# Side-chain swaps in a nanobody against a Flavobacteriaceae HPt domain

Target, an HPt domain-containing protein from Flavobacteriaceae: MEQPNLNYVHKLADGNTEFLNQFISIIKSEFPEENETYINAVNAKDNKASAEIVHKLKHKFNILGLEKAYGLAVTYEEQLLKGTYDLHTEFKLILEKITTYLKTI

Starting nanobody (VHH): QVQLVESGGGLVQAGGSLRLSCAASGYTSDSYLMGWFRQAPGKEREGVAAMSLSGGGTLYADSVKGRFTISRDKGKNTVYLQMDSLKPEDTATYYCAALAPSSDFRARYQWGQGTQVTVSS

Backbone model:
């Protein structure tokens, strides 16, 4: 079972602690707003807005090392453009895992 | 995959300014972060500045805060580094970098070829 991690963030920071801390801070500030945007778009059944925010969220999955979650998000984005929300429950569980993880860092 | 082309390097006197540009093509809508690294001869590559392409958040190395500004032109998929109050210590090859997924869903750094910045005293 994959877990969120900072391996890619460390690679970007390349040993620069200040860069690392700022990058972590950006992730922590952006994710809650993106999460809220996702919930609102899905509740409104706005296919375009839902797909757009899933597109942004999958990048956070990638940077947090969630390879399987990234693949699910790619599929889900395509489904949302067609008005299919079948992956919502699984996607929401991934967002909750990230929310919990970001509190520990 | 993302292709990155840097421009704007050159020779400038201390205290002067330069503006670097990084034009991105390919899968730019998939990039999460774009930024600038630099490497002087005999030194390790270091991060200079970066910008989140999602929310627009910026980050800077301490050595350049207040002097360098990263910015973005969404319409042209271009990231800029405005470098003011340049010092001889800023002399380096400057590389544009992007964090983007590849065809196998893994995030990878993509690097430009670099542009030389030389600051004379």
């Amino acid at each position: 079972m994959e877990q969120p991690n900072l391996n890619y963030v460390h690679k970007l920071a390349d040993g620069n602690t200040e860069f690392l801390n700022q990058f972590i801070s950006i992730i922590k500030s952006e994710f809650p707003e993106e999460n809220e945007t996702y919930i609102n778009a899905v509740n409104a059944k706005d296919n375009k807005a839902s797909a757009e925010i899933v597109h942004k969220l999958k990048h956070k999955f990638n940077i947090l090392g969630l390879e399987k979650a990234y693949g699910l998000a790619v599929t889900y984005e395509e489904q949302l453009l067609k008005g299919t929300y079948d992956l919502h429950t699984e996607f929401k569980l991934i967002l909750e895992k990230i929310t919990t993880y970001l509190k520990t860092i | 995959q993302v292709q990155l082309v840097e421009s704007g390097g050159g020779l400038v006197q201390a205290g002067g300014s330069l503006r670097l540009s990084c034009a991105a093509s390919g899968y730019t809508s998939d990039s999460y972060l774009m930024g600038w690294f630099r490497q002087a001869p005999g030194k390790e590559r270091e991060g200079v500045a970066a910008m989140s392409l999602s929310g627009g958040g910026t980050l800077y190395a301490d050595s350049v805060k207040g002097r360098f500004t990263i910015s973005r032109d969404k319409g042209k998929n271009t990231v800029y580094l405005q470098m003011d109050s340049l010092k001889p210590e800023d002399t380096a090859t400057y590389y544009c970098a992007a964090l983007a997924p590849s065809s196998d869903f893994r995030a990878r750094y993509q690097w430009g070829q670099g542009t030389q910045v030389t600051v004379s005293s």

The site was mostly helical. The binder's CDR1 lay against target His55 and His59, CDR2 against Gln22, Ile26, Glu30 and Glu34, and CDR3 against Leu12, Asn62, Ile63, Glu67 and Tyr70. Numbering runs sequentially along each chain, without an antibody scheme.

All structures and binding effects were computed, not measured. Every swap was made in the binder, and each mutant was compared with the current lead, initially the starting nanobody.

## 1. Ser31 to Asp

With Ser31 to Asp installed, the nanobody was predicted to be an inferior binder. In CDR1, serine had only grazed target His59. The mutant had no reliable pose, so the cost of the added charge could not be traced to a contact.

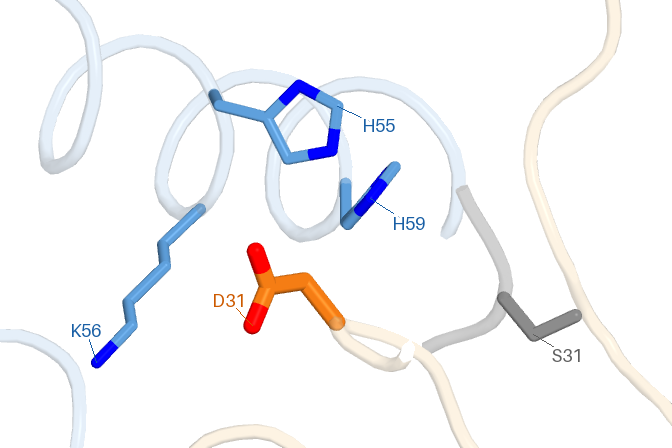
Ser31 to Asp overlaid on the earlier pose near target His55, Lys56 and His59, with the old side chain gray, the new orange and target residues blue. Only one of the repeated predictions is pictured each time, with dashes for its possible hydrogen bonds; the text follows the consensus of the predictions, so the two can differ.

## 2. Ser31 to Lys, Leu33 to Ile

With Ser31 to Lys and Leu33 to Ile, predicted binding weakened. Lys31 merely brushed target Asn62 and Tyr70. Position 33 traded target Phe23 for Tyr8, which binder Leu99 also reached. The interface apparently shifted, but neither swap could be blamed alone.

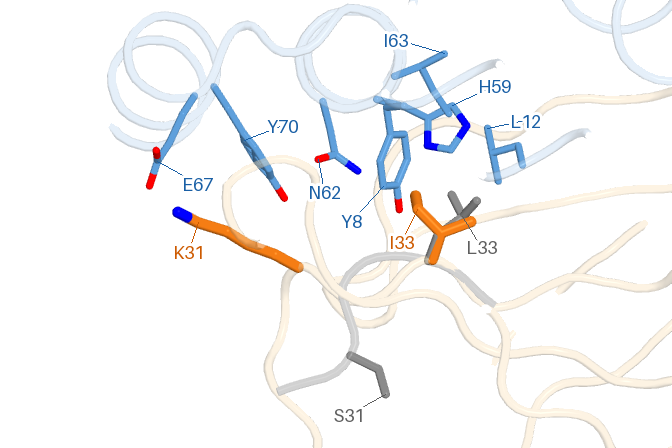
Ser31 to Lys and Leu33 to Ile near target Tyr8, Asn62 and Tyr70, with the old binder overlaid on the new pose.

## 3. Thr58 to Tyr, Leu99 to Phe

Thr58 to Tyr with Leu99 to Phe was computed as negative for binding. Phe99 extended CDR3 packing from target Ile63 to Tyr8 and Leu12, while position 58 stayed peripheral. Binder Gly57 gained a hydrogen bond, but Ser29, Ser54 and Gly55 lost theirs to target His55, Glu34 and Glu30, respectively, perhaps outweighing the extra packing.

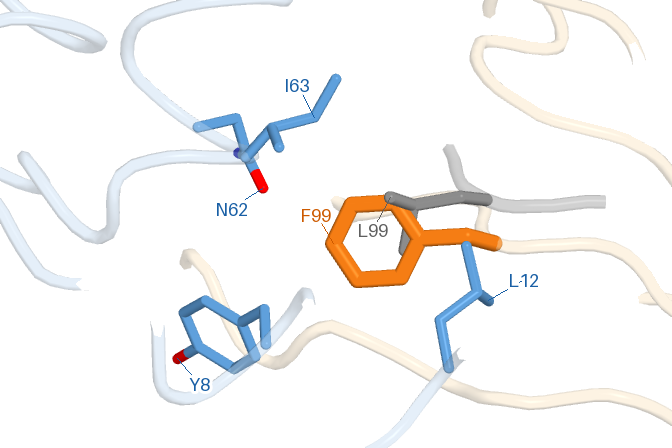
Leu99 to Phe beside target Tyr8, Leu12 and Ile63.

## 4. Gly57 to Val, Tyr109 to Arg

Changing Gly57 to Val and Tyr109 to Arg impaired predicted binding, and no dependable pose emerged. Gly57 had skirted target Ile26 and Glu30, and Tyr109 had packed against target Leu12. Crowding at the former or charge beside the leucine could have been responsible.

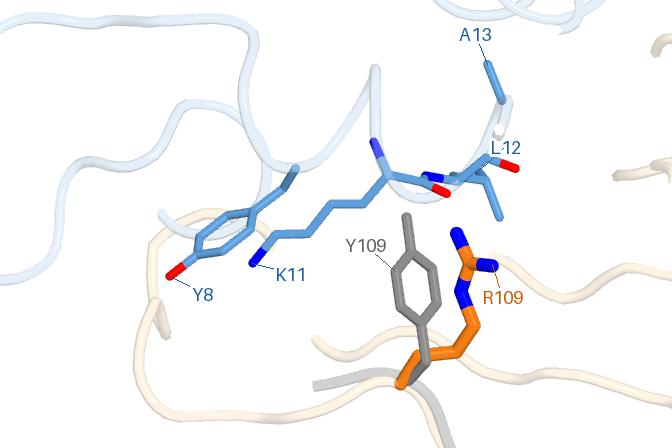
Tyr109 to Arg overlaid on the earlier pose near target Lys11 and Leu12.

## 5. Ser54 to Thr, Leu99 to Arg

The mutant carrying Ser54 to Thr and Leu99 to Arg had much lower predicted affinity. Ser54 had hydrogen-bonded to target Glu34, and Leu99 had rested on target Ile63. Arginine plausibly suited that nonpolar surface poorly, but the pose was uncertain and the swaps were not separated.

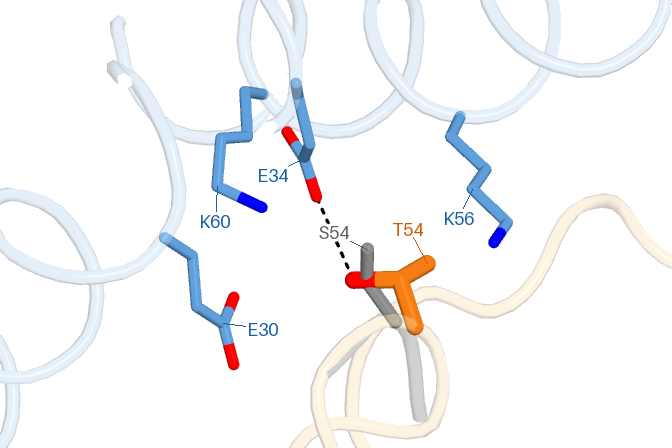
Ser54 to Thr near target Glu30, Glu34 and Lys60.

## 6. Ser31 to Val, Arg106 to Gly

With Ser31 to Val and Arg106 to Gly installed, the nanobody was modelled as a superior binder and became the current lead. Val31 made no lasting target contact. Position 106 exchanged a salt bridge with target Glu67 for a backbone hydrogen bond to Asn62. Glycine may have let CDR3 settle closer, although credit belonged to the pair.

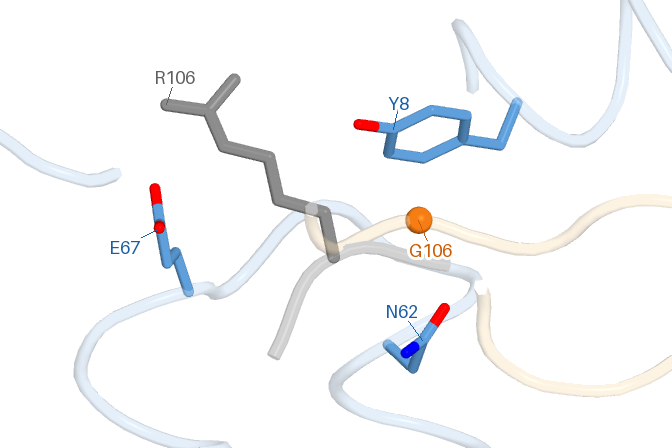
Arg106 to Gly near target Tyr8, Asn62 and Glu67.

## 7. Tyr109 to Trp

With Tyr109 to Trp, predicted binding improved, and the swap was carried forward. Tryptophan kept the packing against target Leu12 and added a hydrogen bond to its backbone. The indole, a broad ring with an NH donor, seemed to suit both parts of that residue.

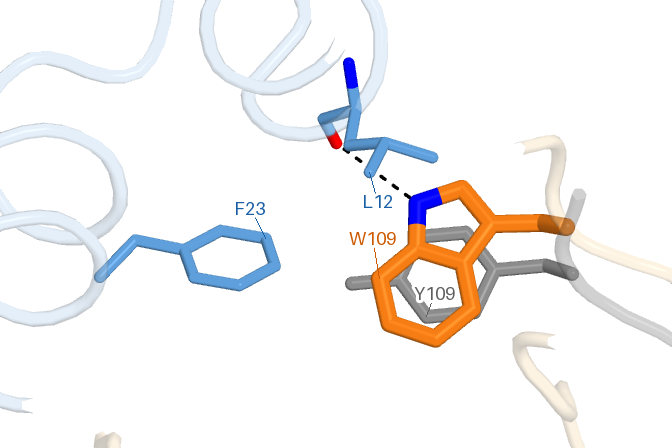
Tyr109 to Trp near target Leu12 and Phe23.

## 8. Ala107 to Ser

Against the current lead, Ala107 to Ser was computed as unfavorable for binding. This CDR3 alanine had packed against target Tyr8 and Ile63, whereas serine hydrogen-bonded to target Asn62. The polar contact apparently did not repay the lost nonpolar fit.

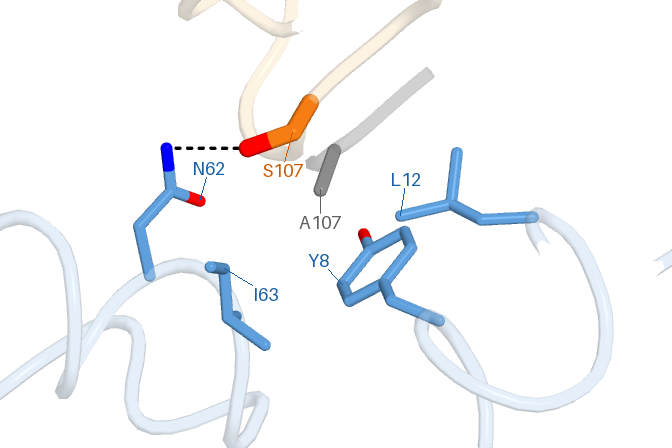
Ala107 to Ser among target Tyr8, Asn62 and Ile63.

## 9. Gly57 to Ser

Changing Gly57 to Ser brought a predicted loss of binding. Where glycine had made only glancing contact, serine packed against target Ile26 and hydrogen-bonded to Glu30. However, binder Ala107 lost target Tyr8, suggesting that a side chain in this part of CDR2 disturbed the wider fit.

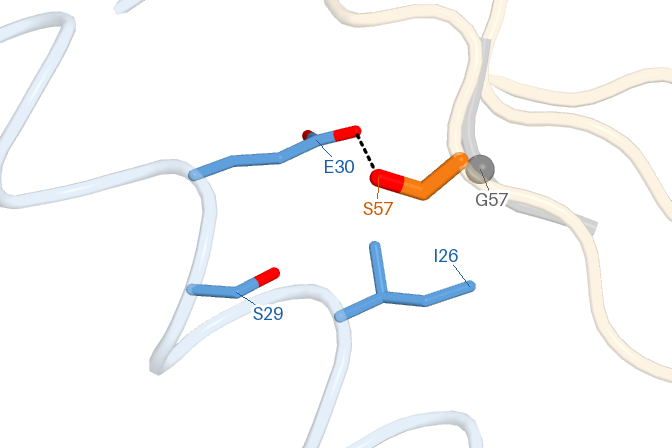
Gly57 to Ser beside target Ile26 and Glu30.

## 10. Gly57 to Thr

The Gly57 to Thr mutant had far lower predicted affinity. Threonine packed and hydrogen-bonded with target Glu30, and binder Trp109 reached target Phe23. Yet binder Gly55 lost its backbone bond to Glu30, and Ala107 again left target Tyr8. The branched side chain probably intruded more than serine had.

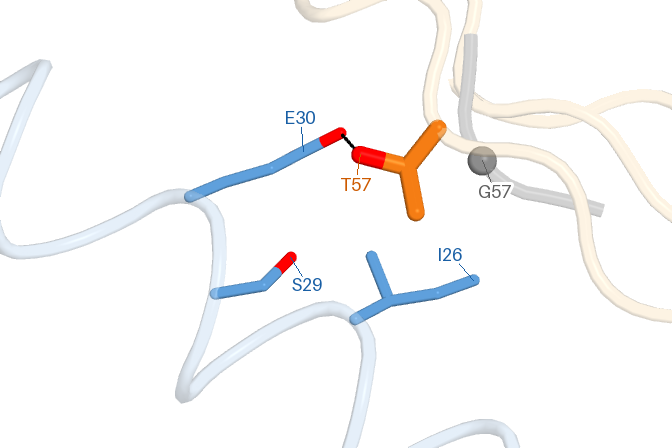
Gly57 to Thr beside target Ile26 and Glu30.

## 11. Tyr32 to His

With Tyr32 to His installed, the nanobody was expected to be a much poorer binder. The CDR1 tyrosine had spanned target His59 and Ile63, but histidine kept only His59. Its smaller, more polar ring presumably could not cover the isoleucine.

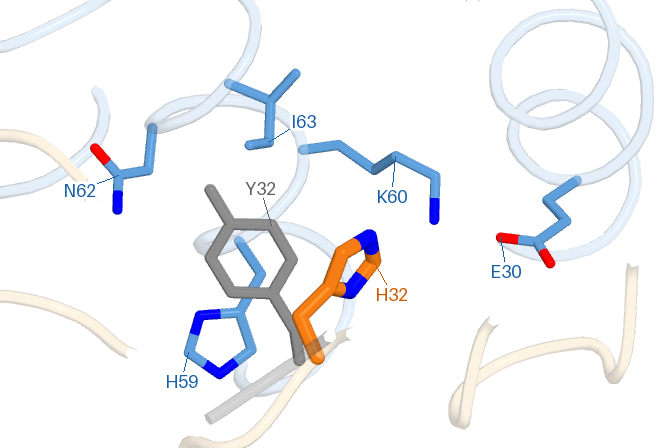
Tyr32 to His near target His59 and Ile63.

## 12. Gly106 to Asp

With Gly106 to Asp, modelled binding weakened. Glycine had lain loosely by target Tyr8 and Asn62; aspartate just reached Tyr8 and Lys11. Binder Ala107 gained packing against target Lys11 and Leu12. The loop may have drifted, but the contacts did not clearly explain the loss.

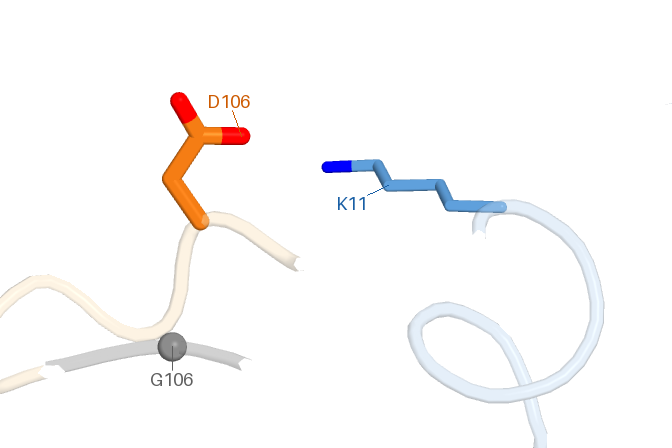
Gly106 to Asp near target Lys11, with the old binder overlaid on the new pose.

## 13. Leu59 to Asn, Ala107 to Gln

Leu59 to Asn with Ala107 to Gln was computed as strongly negative for binding. In CDR2, Asn59 kept target Gln22 and Ile26 but lost Phe19 and Phe23. Gln107 met target Asn62 instead of Tyr8 and Ile63. Both amides gave up hydrophobic packing, which new contacts from binder Gly57 and Trp109 apparently could not offset.

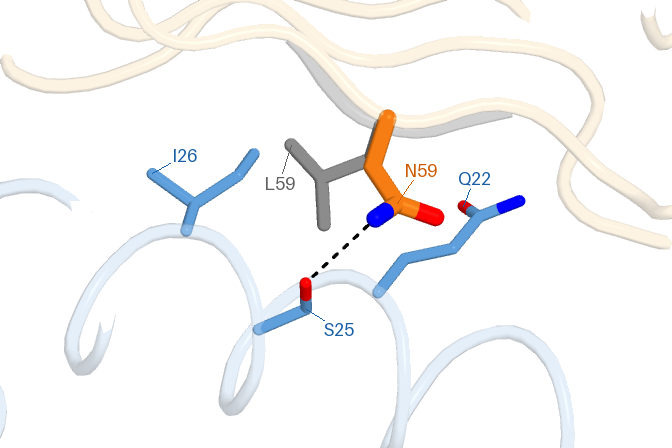
Leu59 to Asn near target Gln22 and Ile26, with the old binder overlaid on the new pose.

## 14. Ala107 to Pro

Changing Ala107 to Pro greatly enhanced predicted binding, and this mutant became the current lead. Proline retained target Tyr8 and Ile63 and added Leu12 and Asn62. Binder Tyr32 and Phe105 gained contacts with that asparagine, and binder Asp30 hydrogen-bonded to target His59, although Trp109 lost its bond to the target backbone. The nonpolar ring likely filled the patch while stiffening CDR3.

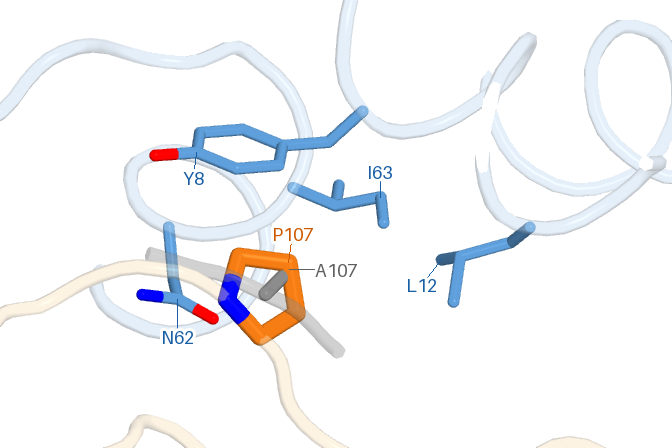
Ala107 to Pro among target Tyr8, Leu12, Asn62 and Ile63.

## 15. Leu33 to Ser, Gly57 to Tyr

The mutant with Leu33 to Ser and Gly57 to Tyr had much lower predicted affinity and no trustworthy pose. Serine removed the leucine that had packed against target Phe23, while tyrosine added bulk near target Ile26 and Glu30. Either could have contributed.

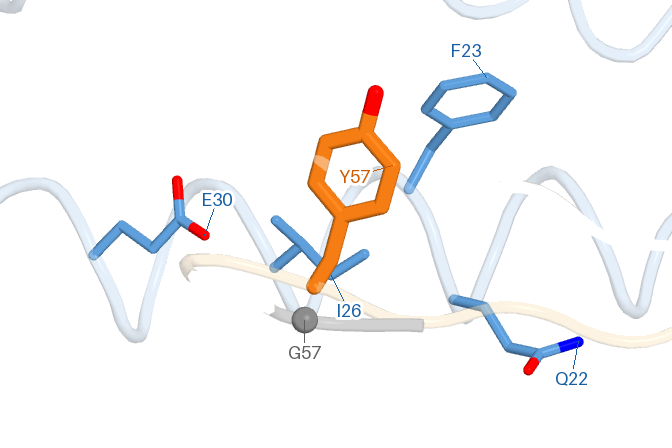
Gly57 to Tyr overlaid on the earlier pose near target Ile26 and Glu30.

## 16. Phe105 to Leu

With Phe105 to Leu installed, the nanobody was predicted to be a far inferior binder. The CDR3 ring had covered target Tyr8, Asn62, Gly65, Leu66, Glu67 and Tyr70. Leucine kept only Tyr70 and the backbone bond to Asn62. Binder Tyr32 and Pro101 also lost packing, though Trp109 regained its hydrogen bond. Hydrophobicity without a broad, flat face seemed insufficient.

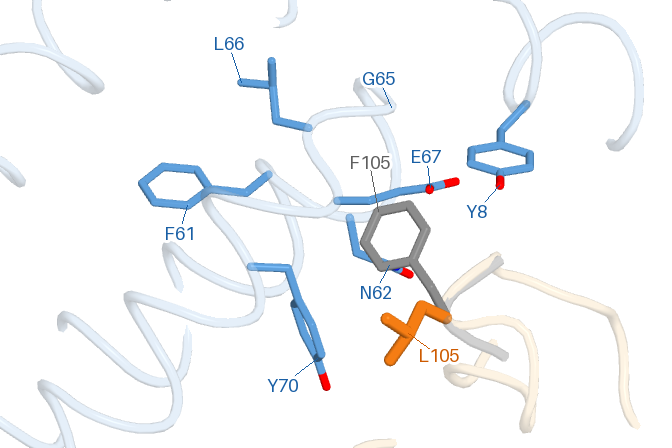
Phe105 to Leu near target Asn62, Gly65, Leu66, Glu67 and Tyr70.

## 17. Asp30 to Tyr, Leu59 to Asp

With Asp30 to Tyr and Leu59 to Asp, predicted binding weakened sharply, and the pose was unresolved. Asp30 had formed a salt bridge with target Lys58 and a hydrogen bond to His59. Leu59 had covered target Gln22, Phe23 and Ile26. Removing a paired charge and placing one on a largely nonpolar patch were both plausible costs.

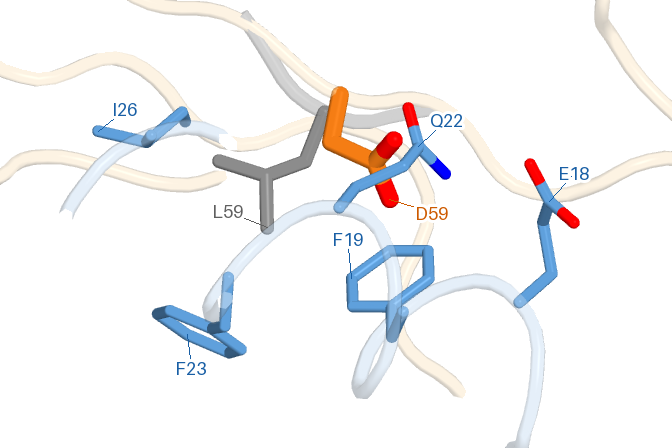
Leu59 to Asp overlaid on the earlier pose near target Gln22, Phe23 and Ile26.

## 18. Gly106 to Val

Gly106 to Val was computed as roughly flat for binding and was not kept. Valine packed against target Tyr8, which glycine had only skimmed, and binder Leu99 reached target Phe23. The position evidently had room for a small nonpolar side chain, without clear benefit.

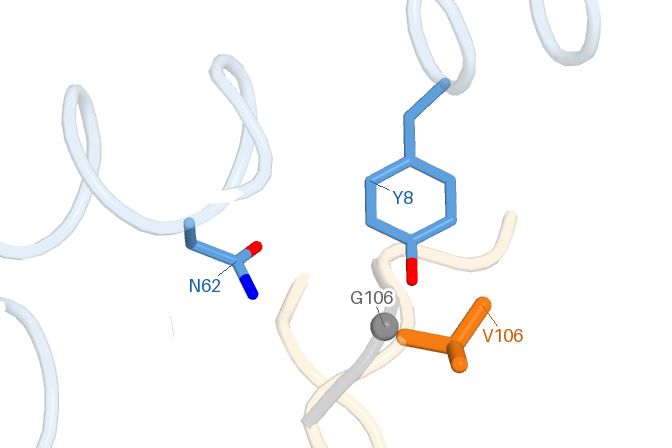
Gly106 to Val near target Tyr8 and Asn62.

## 19. Ser54 to Ile, Gly106 to Asp

Changing Ser54 to Ile and Gly106 to Asp severely impaired predicted binding. Ile54 packed against target Glu30 and His59 but could not hydrogen-bond to Glu34. Asp106 formed a salt bridge with target Lys11. Meanwhile, binder Asp30 traded target Lys58 and His59 for His55, and binder Tyr32 moved its hydrogen bonding from target Asn62 to Glu30 and Lys60. This CDR1 rearrangement may have outweighed the new bridge.

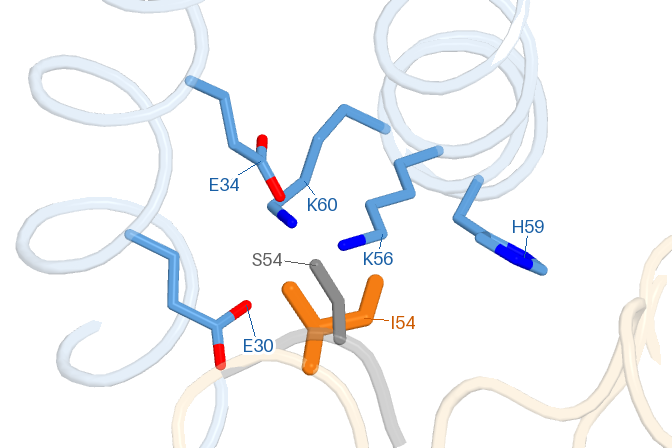
Ser54 to Ile near target Glu30, Glu34 and His59.

## What this target wants from a binder

The best design was mutant 14, carrying Ser31 to Val, Arg106 to Gly, Ala107 to Pro and Tyr109 to Trp. It was predicted to bind far better than the start, with a confidently modelled interface.

Final sequence: QVQLVESGGGLVQAGGSLRLSCAASGYTSDVYLMGWFRQAPGKEREGVAAMSLSGGGTLYADSVKGRFTISRDKGKNTVYLQMDSLKPEDTATYYCAALAPSSDFGPRWQWGQGTQVTVSS

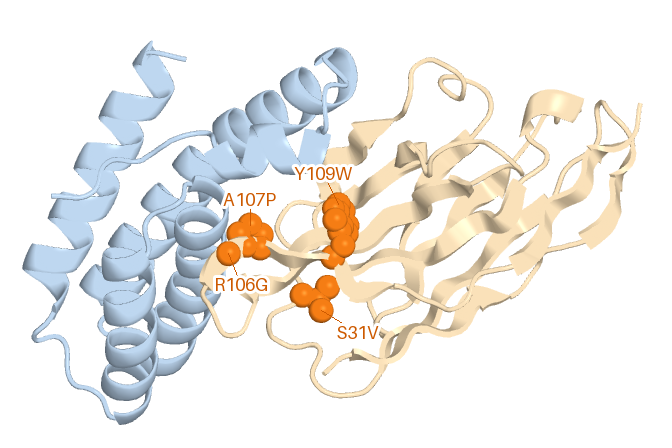
The final complex, with the target pale blue, the binder pale orange and side chains differing from the start as orange spheres.

The predictions favored ring-shaped side chains over the target surface around Tyr8, Leu12, Asn62, Ile63 and Tyr70: Phe105, Pro107 and Trp109 from the binder's CDR3, and Tyr32 from CDR1. Binder position 106 did about equally well as glycine or valine.

Less directly, paired swaps supported keeping binder Leu33 and Leu59 on target Phe23, Leu99 by the nonpolar patch, Asp30 opposite target Lys58, and Ser54 bonded to target Glu34. Binder Ser52 and Gly55, never varied, hydrogen-bonded to target Glu30.

The predictions disfavored every side chain tried at binder position 57, smaller residues at 32 and 105, polar ones at 107, and aspartate at 31 or 106. A new hydrogen bond or salt bridge was no guarantee of a predicted gain, especially when existing contacts were displaced.